# Nanobody mutations against protein acetyllysine N-acetyltransferase

The surface this nanobody covers on protein acetyllysine N-acetyltransferase runs from cysteine-bearing loops, across neighboring strands, to a helix. All structures and outcomes described here come from computation, and none has been measured.

Target sequence, possibly a single domain: MQEWEKALAEAVRLLHNARYVVALVGAGLSQESGIPTFRGPGGLWTRYGEPPMDGYQRFLRDPRAYWEEQLRQETAGPRAELMQAIAQARPNPGHLALVDLERRGVLKCTITQNVDNLHREAGSQRLIEIHGNRTLLRCISCGLRLPRKEFVVREIPPHCPECGGIIKGDGVMFGEPIPKEWLEACYAETARCDCMLLIGTSGTVYPAAGFPQIVKMRGGSLIEFNPLETHLTPLCDVVVRASAAVALPRLVQMLSAEG

Starting nanobody: QVQLQESGGGLVQAGGSLRLSCAASGSILNLYPRGWYRQAPGKEREFVATIIRGDRIVYADSVKGRFTISRDNAKNTVYLQMNSLKPEDTAVYYCAVREKEDIINLLNKRYWGQGTQVTVSS

Residues are numbered sequentially along each chain, without an antibody scheme. At the start, the binder's CDR1, CDR2 and framework sit against target S141, C142 and E162 to G164, while CDR3 also reaches R126, I128 and W182. Each trial mutates the working design, the best so far, and is compared with it.

Trial 1. R98Q with L107K, both in CDR3, ranks far lower. Binder R98 hydrogen-bonds to the backbone of target C142, packs against C142 and L144, and forms a salt bridge with E162, whereas binder L107 has no lasting contact. The mutant cannot be placed reliably. Losing the arginine's charge is a likely cause, though the mutations are not separated.

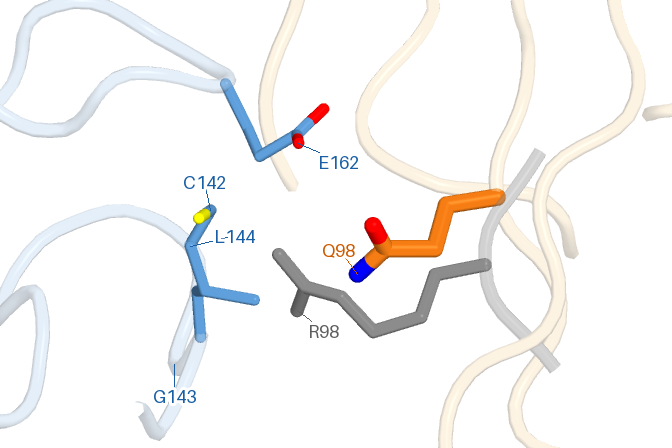
R98Q near target C142, L144 and E162, with the old side chain gray, the new one orange and target residues blue. These views use one predicted model apiece and draw its polar contacts as dashes; some don't hold up in repeat predictions, and the text doesn't count them.

Trial 2. N105D in CDR3 is predicted to diminish binding. The asparagine only grazes target R120, and the aspartate variant has no dependable pose. A negative charge may be unwelcome here, but the contacts do not explain the result.

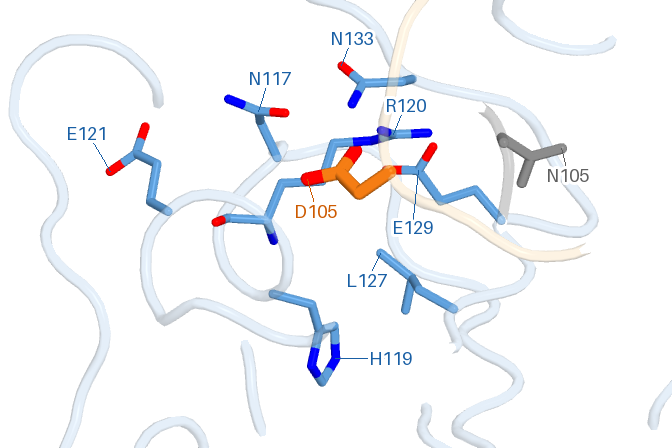
N105D laid onto the earlier design's pose, near target R120, E121 and E129.

Trial 3. R56K in CDR2 with R98L comes out far behind in the prediction. Binder R56 merely brushes target S141, and lysine keeps its charge. Leucine at 98 can reproduce neither the salt bridge to target E162 nor the side-chain hydrogen bond to C142, making it the likelier cause. The binder's placement becomes uncertain.

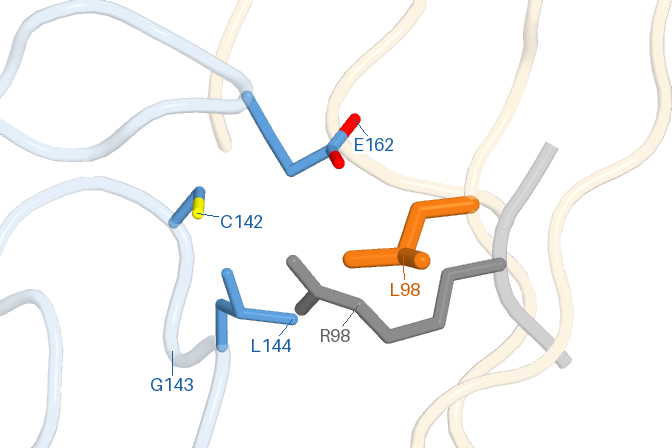
R98L near target C142, L144 and E162.

Trial 4. With R98G and N105I, the design ranks worse. Glycine removes the whole side chain linking target C142, L144 and E162, while isoleucine replaces a polar residue at the fringe of target R120. No trustworthy pose emerges, and either mutation could contribute.

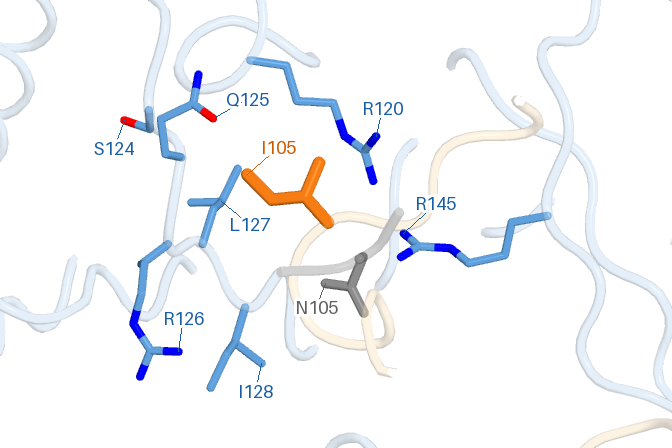
N105I near target R120, Q125 and R126.

Trial 5. R98W alone is expected to give a much weaker binder, again without a clear pose. Tryptophan offers bulk but no charge to pair with target E162. Together with the glutamine, leucine and glycine variants, this suggests that the site needs arginine's reach, charge and hydrogen bonding.

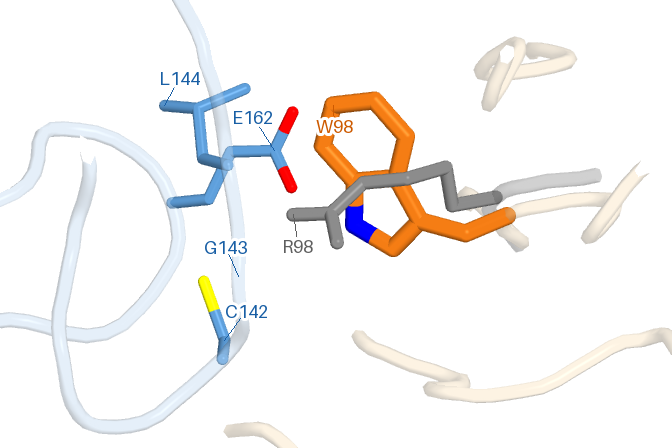
R98W laid onto the earlier design's pose, near target C142, L144 and E162.

Trial 6. The CDR3 pair I104V and N108S ranks lower. Binder I104 rests against target R126, and binder N108 skims L144 and R145. Both side chains shrink, and the model no longer settles on a placement. Reduced packing is a plausible but unconfirmed reason.

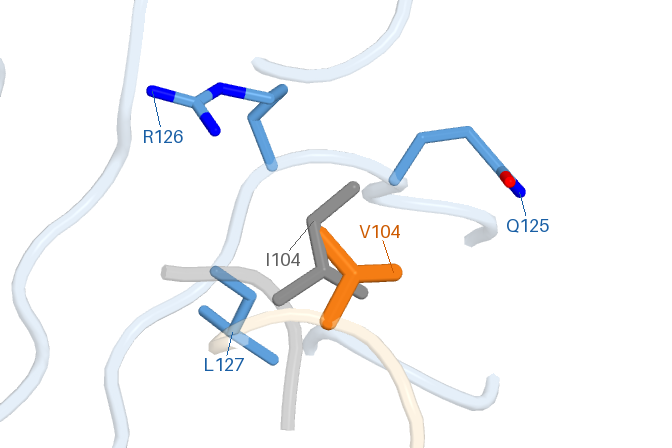
I104V beside target Q125, R126 and L127.

Trial 7. N108W leaves the ranking about level. Tryptophan packs against target L144, which asparagine only skims, but binder F47 loses its packing on target E162. The changes may offset each other, and the starting sequence remains the working design.

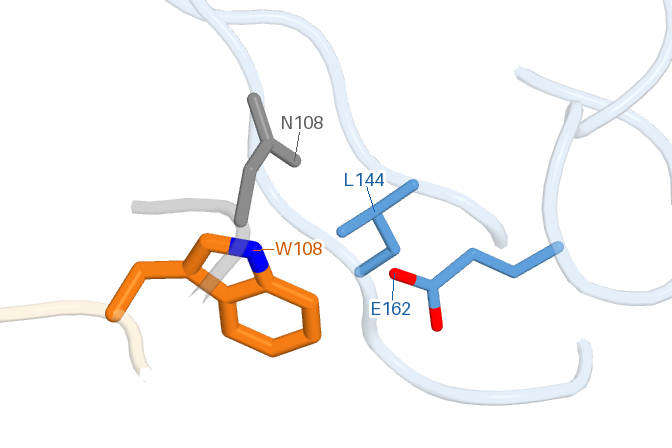
N108W near target L144 and E162, with the old binder laid onto the new pose.

Trial 8. V58N in CDR2 is predicted to boost binding. Valine scarcely reaches target C163, whereas asparagine hydrogen-bonds to its backbone, so a polar group seems to suit this loop edge. Binder T50 also gains a hydrogen bond to that backbone and binder L106 packs on target R145, although binder F47 loses its packing on E162. V58N joins the working design.

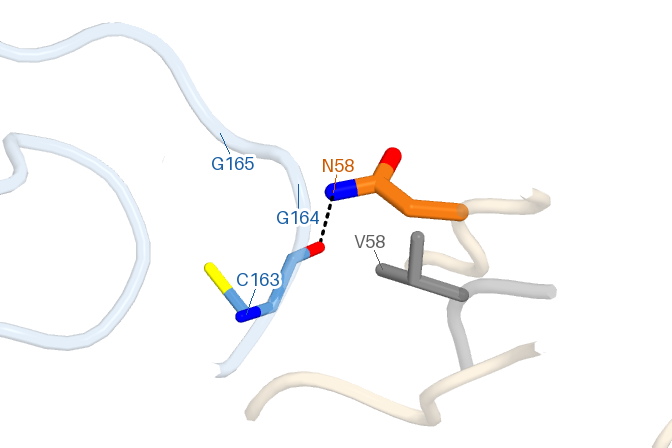
V58N beside target C163, G164 and G165.

Trial 9. I104Y comes out ahead in the prediction. Isoleucine packs on target R126 and I128 and shares a backbone hydrogen bond with L127. Tyrosine packs on all three, hydrogen-bonds to target R126 and E189, and bonds through its own backbone to R120. Its ring and hydroxyl probably suit this mixture of hydrophobic and charged groups. Binder I52 also gains packing on target C142, and I104Y is carried forward.

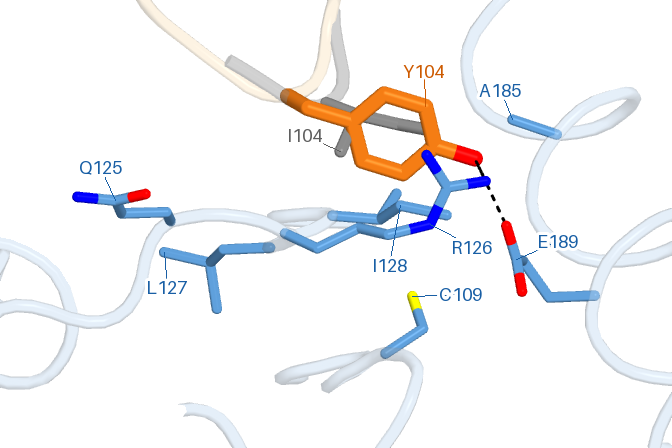
I104Y among target R126, L127, I128 and E189.

Trial 10. I52T in CDR2 ranks worse. Isoleucine lies against target S141, C142 and C163, and the smaller, more polar threonine keeps only S141 and C163. Lost hydrophobic cover over C142 may account for the drop.

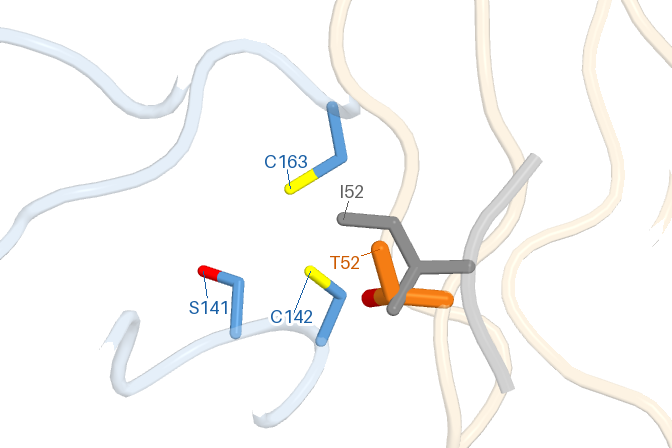
I52T beside target S141, C142 and C163.

Trial 11. T50Y, also in CDR2, is expected to make a weaker binder. Threonine's hydrogen bond to the backbone of target C163 gives way to a hydrogen bond and packing with E162, while packing on C163 persists. Binder R98 gains packing on E162, but binder P33 loses target C142 and binder I52 loses C163. The large ring may push its neighbors off the cysteines.

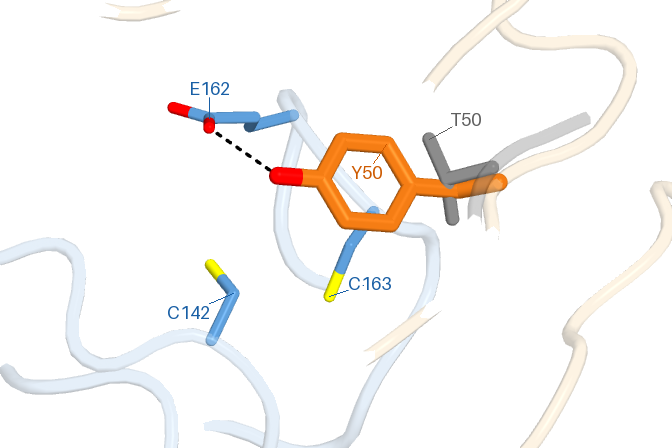
T50Y near target C142, E162 and C163.

Trial 12. P33L in CDR1 with N105R ranks higher. Leucine keeps proline's packing on target C142 but not on C163, and arginine lies against target Q125, where asparagine only grazed R120. Elsewhere in CDR3, R98 gains packing on target E162, E101 packs on target R145, and the I103 backbone bonds to target R120. Binder N58 loses its hydrogen bond, and binder I52 and I103 leave target S141 and A185, respectively. CDR3 may be better seated, but neither mutation can be credited alone. Both enter the working design.

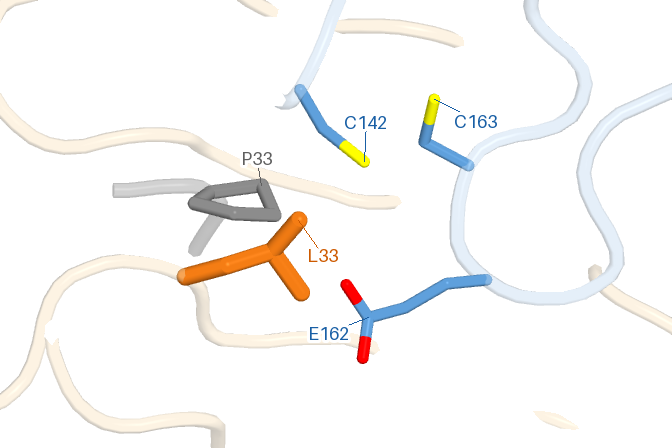
P33L near target C142, E162 and C163.

Trial 13. I57T in CDR2 with L106Y in CDR3 falls behind in the prediction. Neither residue at 57 holds a contact with the target. Leucine at 106 packs on target R120, L136 and R145, while tyrosine gives up R120 and adds a hydrogen bond to the R145 backbone. Binder N58 regains its bond to target C163. The lost packing may outweigh these bonds, though I57T could also matter.

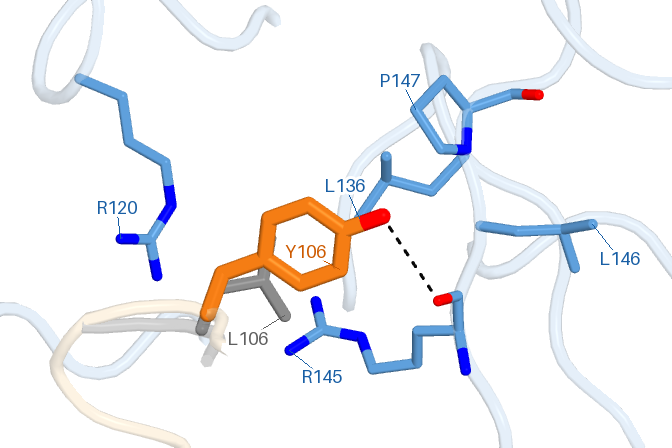
L106Y among target R120, L136 and R145.

Trial 14. I52T, now on the updated working design, ranks lower. Packing on target C142 is replaced by a faint touch on S141. Binder L33 gains packing on target C163 and binder K100 pairs with target E181. However, the salt bridge from binder E44 to target R154 disappears, as do binder R98's packing on E162 and binder Y104's backbone bond with L127. Isoleucine may help steady the wider interface.

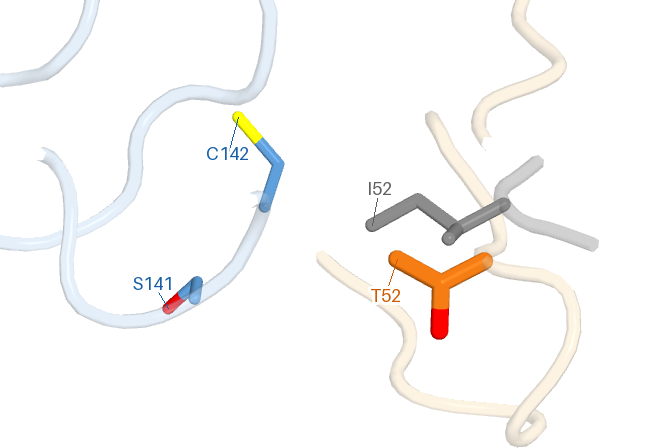
I52T beside target S141 and C142.

Trial 15. D55G in CDR2 with N108R is predicted to diminish binding. Position 55 stays clear of the target before and after. Arginine at 108 turns a marginal contact into packing on target L144 and a hydrogen bond to the G143 backbone, yet binder I52 comes off target C142. That loss, or a more flexible CDR2, could explain the result.

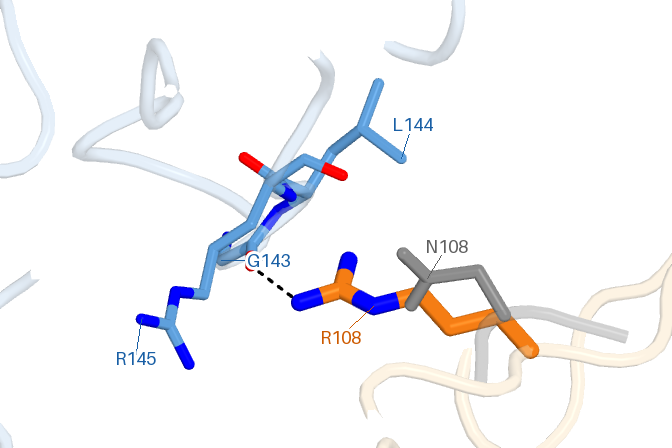
N108R beside target G143, L144 and R145.

Trial 16. Combining I52T and L106Y ranks worse. Threonine loses target C142 and finds no stable partner, while tyrosine again trades packing on target R120 for a bond to the R145 backbone. Binder Y104 gains a hydrogen bond to target R126, and binder R98 loses packing on E162. Since I52T ranks lower by itself, tyrosine's share is unclear.

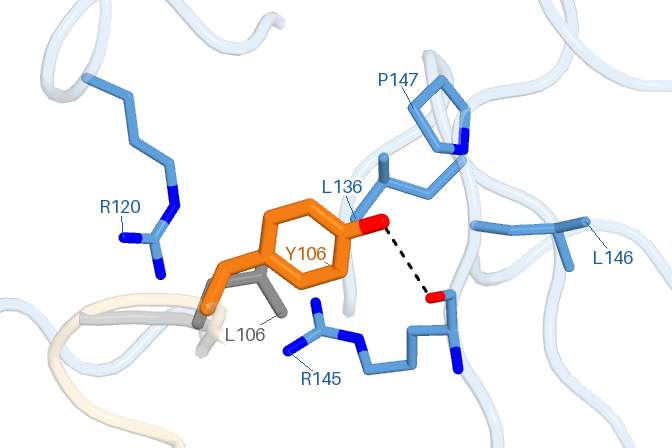
L106Y near target R120, L136 and R145.

The best design is the one from trial 12, carrying P33L, V58N, I104Y and N105R. It ranks far higher than the start, and its predicted interface is moderately confident.

Final nanobody: QVQLQESGGGLVQAGGSLRLSCAASGSILNLYLRGWYRQAPGKEREFVATIIRGDRINYADSVKGRFTISRDNAKNTVYLQMNSLKPEDTAVYYCAVREKEDIYRLLNKRYWGQGTQVTVSS

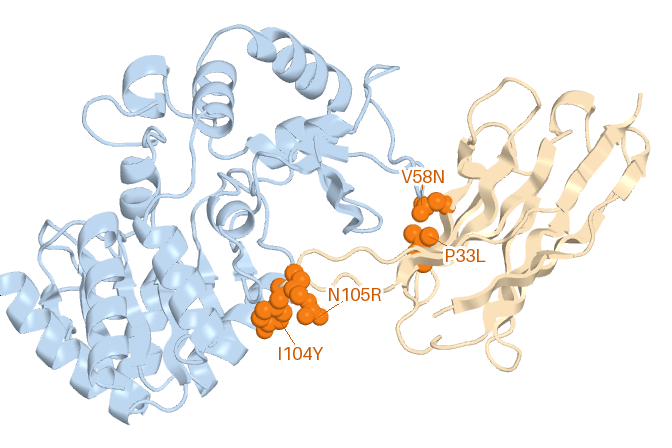
The final complex, with the target pale blue, the binder pale orange and side chains that differ from the start as orange spheres.

Against this target, the predictions favor arginine at binder position 98, bonding to the C142 backbone and pairing with E162, which binder Y37 and R110 also engage. They favor tyrosine at 104, spanning target R126, I128 and E189, and isoleucine at 52, covering target C142. Asparagine is preferred to valine at 58, although its hydrogen bond is absent from the final model. Binder L33 and R105 are supported only as a pair, and L106 is best kept on the evidence of paired mutations. The predictions argue against uncharged replacements at 98, aspartate at 105, threonine at 52 and tyrosine at 50, and show no benefit from larger side chains at 108.